# Fitting a helical minibinder to a loop-rich enzyme surface

A site built mostly from loops offers a binder an awkward mixture: aromatic rings, prolines and other greasy side chains to cover, with backbone groups between them that need hydrogen-bond partners. The target here, a putative Actinomycetes enzyme related to lactoylglutathione lyase, posed that problem to an 82-residue minibinder. All structures and binding changes were computed, not measured in the lab.

Target sequence: MITGVAKVVVPVDDQERAKQFWTGAIGFNVVMDEVHGDERWIEVEAPDRSVVLVLSRRPSDEPRRQVPAALPHSNVFLTCEDIEQTYAELTGRGVRFPTPPAEMHFGMWSMFEDWEGTRFALGQWGSPSA

Starting binder: SETREEENQRLAILFQRYLRAFLLEQERRAREEGAANAPTKREQAEEFARQFYAFLSARGLAGDYTEASALRDVKKVLGVPQ

Co-folded model of the target and the binder:
């Protein structure tokens, strides 16, 4: 029987910048950072321990996914308990939000980007919309 | 017994999926057919709202989400004044 999802691989152009972003700005915790020859293995874990991201070096010849500017690149759908507080905290740490929190019918929705311009959706899905 | 949060997350995911496909098609048409007759962002928002609501409604997924809701939402994403 399949029992779960072990890891989600997130390709990155710079593993050290990725580590600093996901831990220092976003608030994930480092759970592994090891060097084996020329390979660096980094894992970061969500604060609620729901997911482990492997920050894997993207080969320089691997194309990035094409995504309209108004939409996120990532299939990782992030959540928070208080989006206005989270927005203030993340922007105070220098995180850019191409889409600041907006009231949608389906809750509060926003989009932030990492150091290489990869965009992630962040929402508060339990907030009142009417 | 789906919670309200789960319904909202599904709507948000479907909204993003449909809008991505819609916008990519608009970009393709502009490249192939020329920009001179391309719809405005307001016209795109209106057409998206019609299509997305029809998509949800046909599948019983709309709930209390309406074409007007879809229009308000997509205008915010596309930067179109309400």
């Amino acid at each position: 029987m399949i029992t779960g999802v072990a890891k989600v691989v997130v390709p990155v152009d710079d593993q050290e910048r990725a580590k600093q972003f996901w831990t220092g700005a976003i608030g994930f915790n480092v759970v592994m950072d090891e060097v084996h020859g020329d390979e660096r293995w980094i894992e970061v874990e969500a604060p609620d321990r729901s997911v482990v991201l492997v920050l894997s070096r993207r080969p320089s010849d691997e194309p990035r996914r094409q995504v309209p500017a108004a939409l996120p690149h990532s299939n990782v759908f992030l959540t928070c308990e208080d989006i206005e507080q989270t927005y203030a905290e993340l922007t105070g740490r220098g995180v850019r939000f191409p889409t600041p929190p907006a009231e949608m019918h389906f809750g509060m929705w926003s989009m932030f980007e990492d150091w290489e311009g990869t965009r992630f959706a962040l929402g508060q899905w339990g907030s009142p919309s009417a | 017994s789906e919670t309200r949060e789960e319904e909202n997350q599904r709507l948000a995911i479907l909204f993003q999926r449909y809008l991505r496909a819609f916008l990519l098609e608009q970009e393709r048409r502009a490249r192939e057919e020329g920009a001179a007759n391309a719809p405005t962002k307001r016209e795109q928002a209106e057409e998206f709202a019609r299509q997305f609501y029809a998509f949800l409604s046909a599948r019983g997924l709309a709930g209390d989400y309406t074409e007007a809701s879809a229009l308000r939402d997509v205008k915010k994403v596309l930067g179109v004044p309400q």

Residues below are the binder's unless marked as the target's. At the start, helix 1 ran across the target's Trp125, Phe106, Phe77, Trp109, Leu71 and Pro68, while helix 3 and the preceding loop met the target's Glu103, Met104 and His105. Each mutant was built on the running best and compared with it.

## 1. E5P + N8Y

The E5P + N8Y variant was predicted to bind less tightly than the running best. Pro5 only grazed the target's Trp125, against which Glu5 had rested. Tyr8 kept Asn8's contact with target Phe106 and reached target Gly126, but lost the hydrogen bond to the target's Trp125 backbone. Either loss could have mattered, as could proline's tendency to disturb helices.

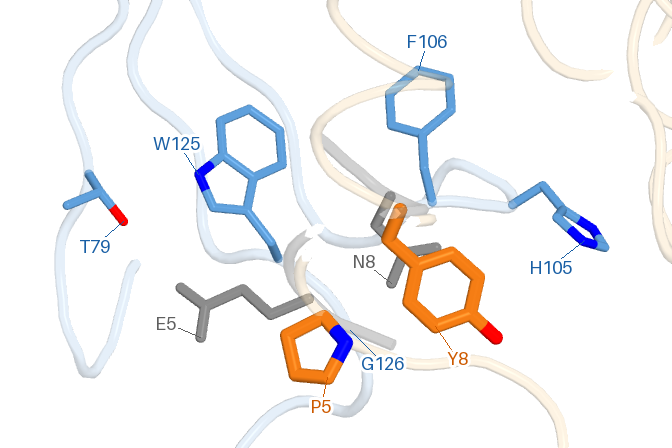
N8Y and E5P near target Phe106, Trp125 and Gly126, with old side chains gray, new ones orange and target residues blue. Dashes in these pictures mark polar contacts in a single prediction; the text goes by what most predictions agree on, which may be fewer bonds.

## 2. Q16M + Q51E

With Q16M + Q51E present, the binder's modelled hold stayed about the same. In helix 1, Met16 kept Gln16's contacts with the target's Phe77 and Trp109 but left its Pro72. Ala12 also lost target Phe77, and Val77 lost target Trp109. Methionine suits aromatic neighbours, but the reduced packing may have offset that. Position 51, in helix 2, made no lasting contact.

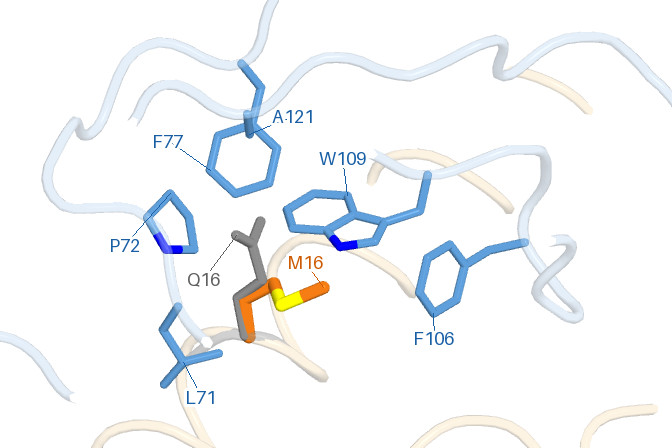
Q16M beside target Pro72, Phe77 and Trp109.

## 3. R4M + L24M

For R4M + L24M, the computed verdict was neutral. Arg4 had only brushed the target's His105, and Met4 brushed its Ser127 instead. Met24 drew back from target Pro68, which Leu24 had covered. Ala12 lost target Phe77, and Arg20 lost its hydrogen bond to the target's Pro72 backbone, suggesting that these contacts were dispensable.

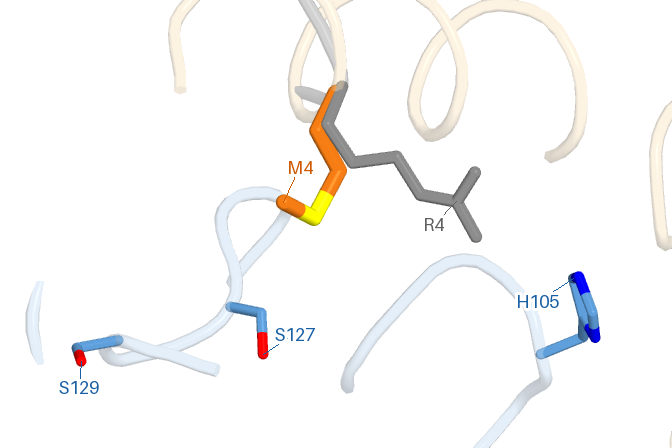
R4M near target His105 and Ser127.

## 4. E5A + Q16M

E5A + Q16M strengthened the predicted interaction and became the running best. Ala5 still lay against the target's Trp125, and Met16 behaved as in mutant 2. The comparison points toward E5A, although it was never tried alone. Alanine favors helices and may have spared the interface an acid beside an aromatic ring.

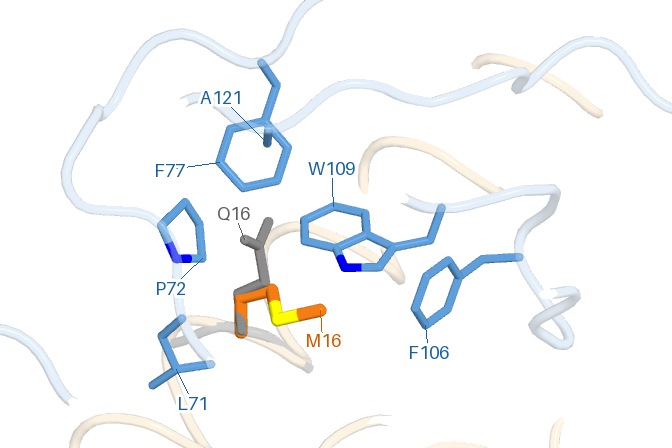
Q16M among target Pro72, Phe77 and Trp109.

## 5. A12S + M16Q + K75R

Predicted binding under A12S + M16Q + K75R was impaired. Gln16 recovered target Pro72, and position 75 in helix 3 stayed off the target. Ser12 sat against the target's Phe106 and Trp125 as Ala12 had. A hydroxyl may have been costly between those rings, though the loss of methionine could also have contributed.

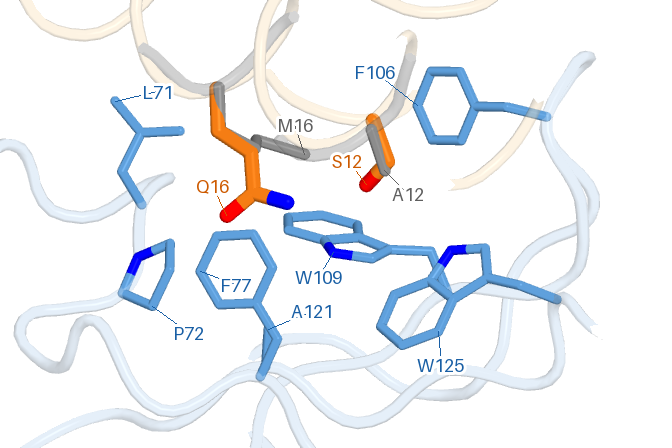
M16Q and A12S with target Pro72, Phe77, Phe106, Trp109 and Trp125.

## 6. R17S + A68E

The R17S + A68E variant was predicted to bind more tightly and became the running best. Neither position, in helices 1 and 3 respectively, held a steady target contact before or after. Leu23 gained target Leu71 while Ala5 lost target Trp125. Both mutations made the binder more negative, but the contacts did not explain the gain.

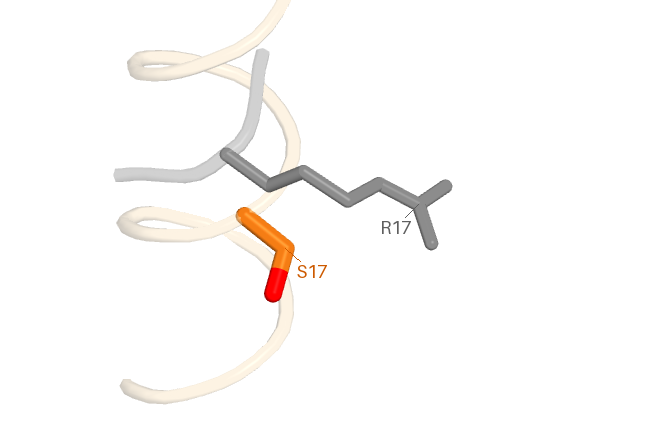
R17S, with no target residue close enough to draw.

## 7. R20Y + L78V

Given R20Y + L78V, the predicted hold barely changed. Arg20 had sat near the like charge of target Arg65. Tyr20 hydrogen-bonded to that arginine, kept target Leu71 and reached target Pro68, which Leu24 let go. In helix 3, Val78 skimmed target Ala70 as leucine had, and Val77 gained target Met104. Removing an apparent repulsion brought no net benefit.

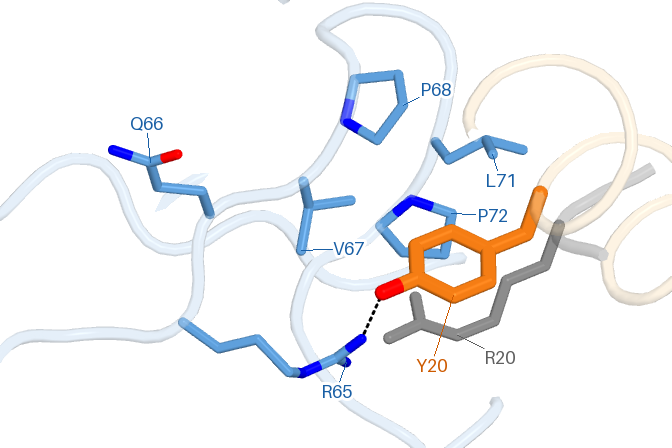
R20Y beside target Arg65, Pro68 and Leu71.

## 8. L11I + A12R

For L11I + A12R, the computed verdict was a large loss. The mutant had no reliable placement on the target, so its contacts could not be read. Leu11 had leaned on target Phe106, and Ala12 had nestled against target Phe106 and Trp125. A long, charged arginine probably could not fit there, although isoleucine's branching may have added strain.

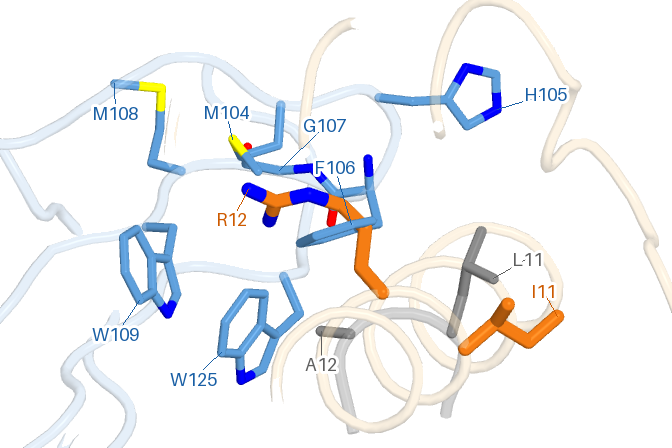
L11I and A12R laid onto the earlier design's pose, near target Phe106, Trp109 and Trp125.

## 9. N8Q + D64Y + K76R

N8Q + D64Y + K76R weakened the modelled interaction. The longer Gln8 moved its hydrogen bond from the backbone of target Trp125 to that of target Gly126. In the loop, Tyr64 bonded to target His105 through its backbone, replacing Asp64's bond. Arg76 kept target Met104 but lost Lys76's bond to the target's Glu103 backbone. Ala5 regained target Trp125 and Leu11 lost target Phe106. The original polar side chains probably fitted better, though no single mutation could be blamed.

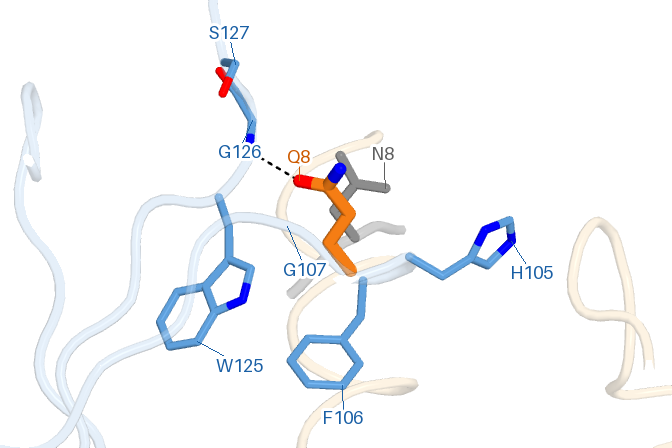
N8Q near target Phe106, Trp125 and Gly126.

## 10. L14R + R20Y

Predicted binding under L14R + R20Y was preserved. Position 14 in helix 1 had no stable target contact with either side chain. Tyr20 again traded a like-charge pairing with target Arg65 for a hydrogen bond while staying on target Leu71, suggesting that the repulsion had cost little.

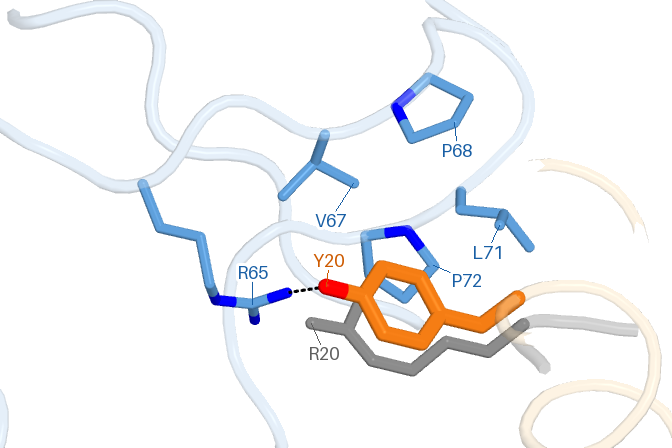
R20Y with target Arg65 and Leu71.

## 11. R20Y + Y65L + L78V

The R20Y + Y65L + L78V variant was predicted to bind far less tightly, with no dependable bound arrangement. It differed from the neutral mutant 7 only by Y65L, so that mutation was damaging in this background. The loop's Tyr65 had rested on target His105, and losing its ring may have removed needed support.

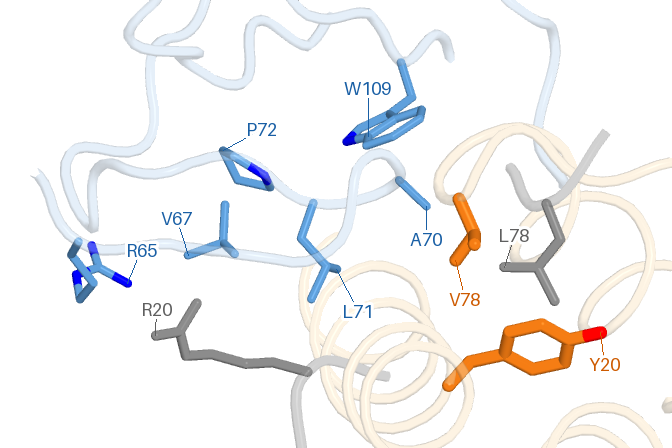
R20Y and L78V laid onto the earlier design's pose, near target Arg65, Ala70 and Leu71.

## 12. E7R + Q51E

With E7R + Q51E in place, the expected hold was essentially unchanged. Neither position 7 in helix 1 nor position 51 engaged the target steadily, before or after, which may be why both tolerated a change in charge.

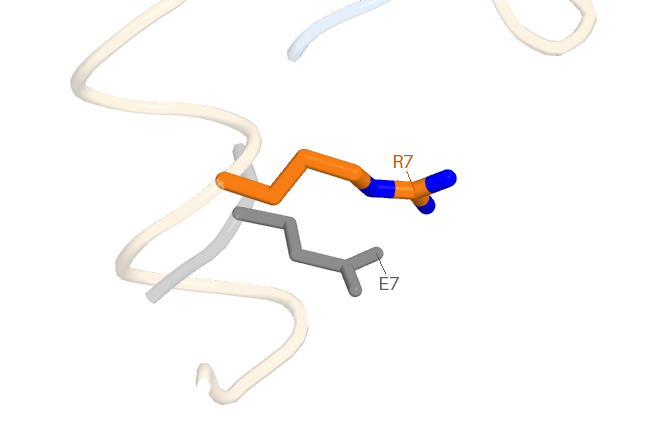
E7R, with no target residue near enough to show.

## 13. A12S + E27V

For A12S + E27V, the computed verdict was a loss. Ser12 stayed against the target's Phe106 and Trp125 and even hydrogen-bonded to the latter. Val27, further along helix 1, gave up Glu27's faint touch on target Pro68. Both mutants carrying A12S had now fared worse, suggesting that a hydrogen bond did not repay putting a hydroxyl in this nonpolar spot.

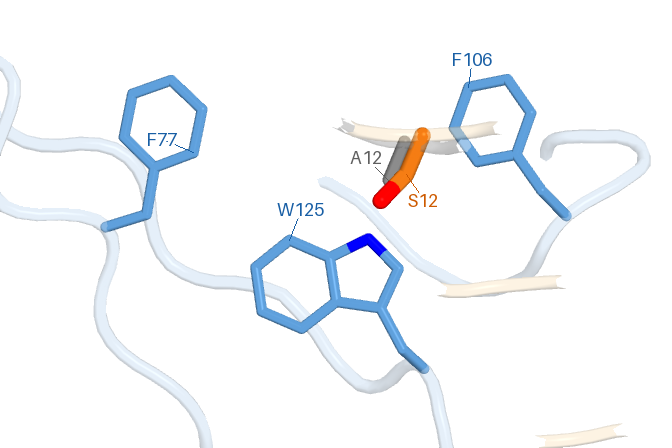
A12S among target Phe77, Phe106 and Trp125.

## 14. E7R + Y65L + L78V

E7R + Y65L + L78V strengthened the predicted interaction and became the running best. Leu65 took over tyrosine's contact with target His105, which Arg7 now grazed, and Val78 still only skimmed target Ala70. Helix 1 gained packing: Arg4 on target Gly126, Ala5 on target Trp125 and Phe15 on target His105. Meanwhile Leu11 left target Phe106, Ser69 left target His105, and Asp64 lost its bond to that histidine.

Y65L + L78V had fared badly alongside R20Y, yet did well alongside E7R. The gain therefore seemed to belong to the combination, perhaps through a reseating of helix 1.

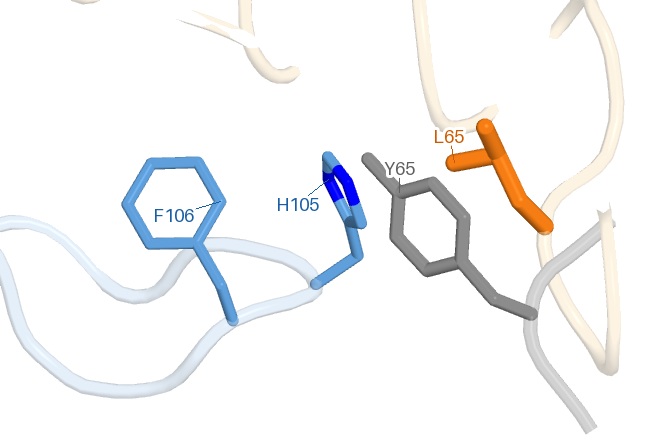
Y65L beside target His105 and Phe106.

## 15. R4M + L19A + L65I

Predicted binding under R4M + L19A + L65I was severely impaired. Met4 lost Arg4's contact with target Gly126 and merely brushed target Trp125. Ala19 in helix 1 still met target Leu71, Ile65 still met target His105, and Asp73 gained packing on that histidine. These changes hardly explained so large a loss. R4M had been tolerated in mutant 3, so alanine's smaller surface or isoleucine's different shape may have mattered more.

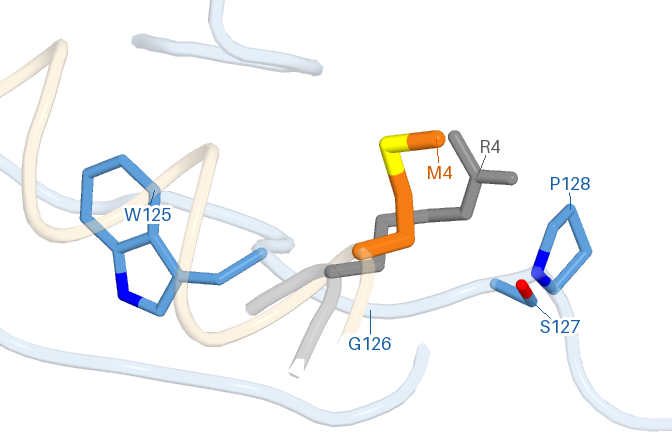
R4M near target Trp125, Gly126 and Ser127.

## 16. L65F + D73Q

The L65F + D73Q variant was predicted to bind much less tightly, and no trustworthy complex emerged. In helix 3, Asp73 had lain against target Met104 and hydrogen-bonded to both the backbone and side chain of target His105. Longer, uncharged glutamine probably could not reproduce that grip. Phe65, replacing the leucine on the same histidine, may have contributed, although the starting design had accommodated a ring there.

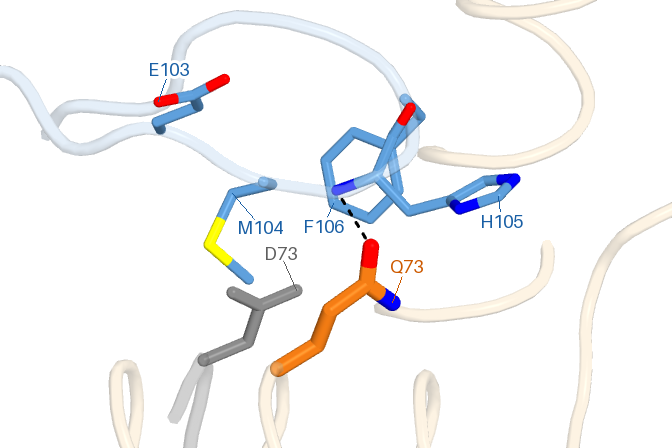
D73Q beside target Glu103, Met104 and His105.

## 17. A5E + L65Q

With A5E + L65Q present, the modelled hold loosened. Glu5 kept target Trp125 and added target Gly126, while Arg4 lost the latter. Gln65 stayed on target His105 and added a bond through its own backbone, and Asp64 and Ser69 returned to that histidine. However, Phe15 lost its packing there and Asp73 its bond to the ring. Polar side chains at positions 5 and 65 seemed to undo part of mutant 14's arrangement.

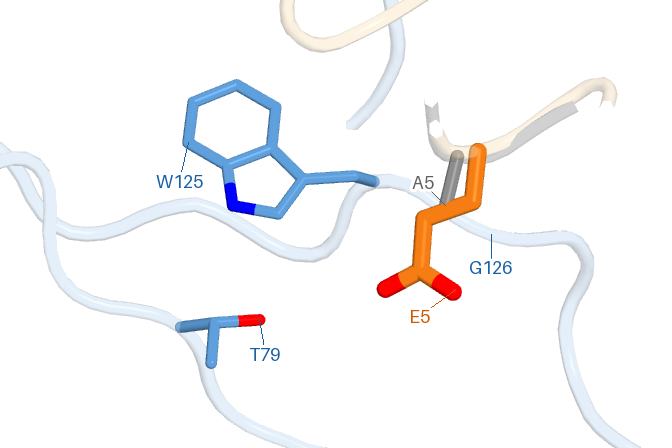
A5E near target Trp125 and Gly126.

## What the predictions favor

Mutant 14 was the overall best, with a confidently modelled interface and much better predicted binding than the start. It carried E5A + E7R + Q16M + R17S + Y65L + A68E + L78V.

Final binder: SETRAERNQRLAILFMSYLRAFLLEQERRAREEGAANAPTKREQAEEFARQFYAFLSARGLAGDLTEESALRDVKKVVGVPQ

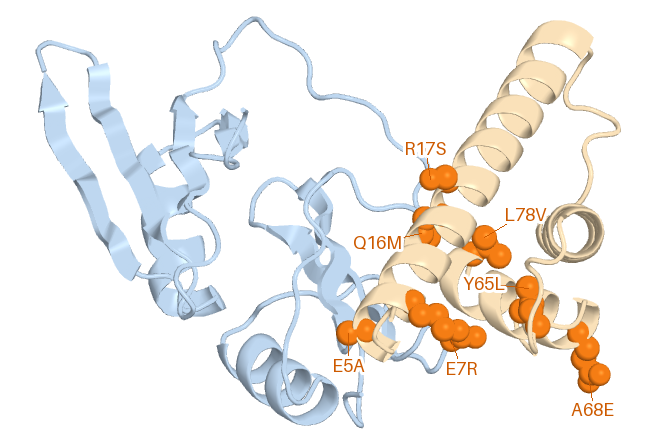
The final complex, with the target pale blue, the binder pale orange and side chains that differ from the start as orange spheres.

The predictions favored a largely nonpolar face on helix 1. Small Ala5 and Ala12 lay against the target's Trp125, with Ala12 also on its Phe106. Larger side chains covered the rest: Ile13 on target Phe77, Phe15 on target Met104 to Phe106, Met16 on target Trp109, Leu19 on target Leu71 and Leu23 on target Pro68.

Polar groups were favored where they reached the target's backbone: Asn8 to target Trp125, Asp73 to target His105 and Lys76 to target Glu103. Leucine at position 65 suited target His105, but only in some combinations, while position 20 accepted arginine or tyrosine while Tyr65 was present.

The changes to avoid, all judged from combined mutations, were polar or bulky residues at position 12, proline or glutamate at 5, a shortened side chain at 19, and larger replacements at 8, 73 or 76. An added hydrogen bond was not in itself a sign of better predicted binding.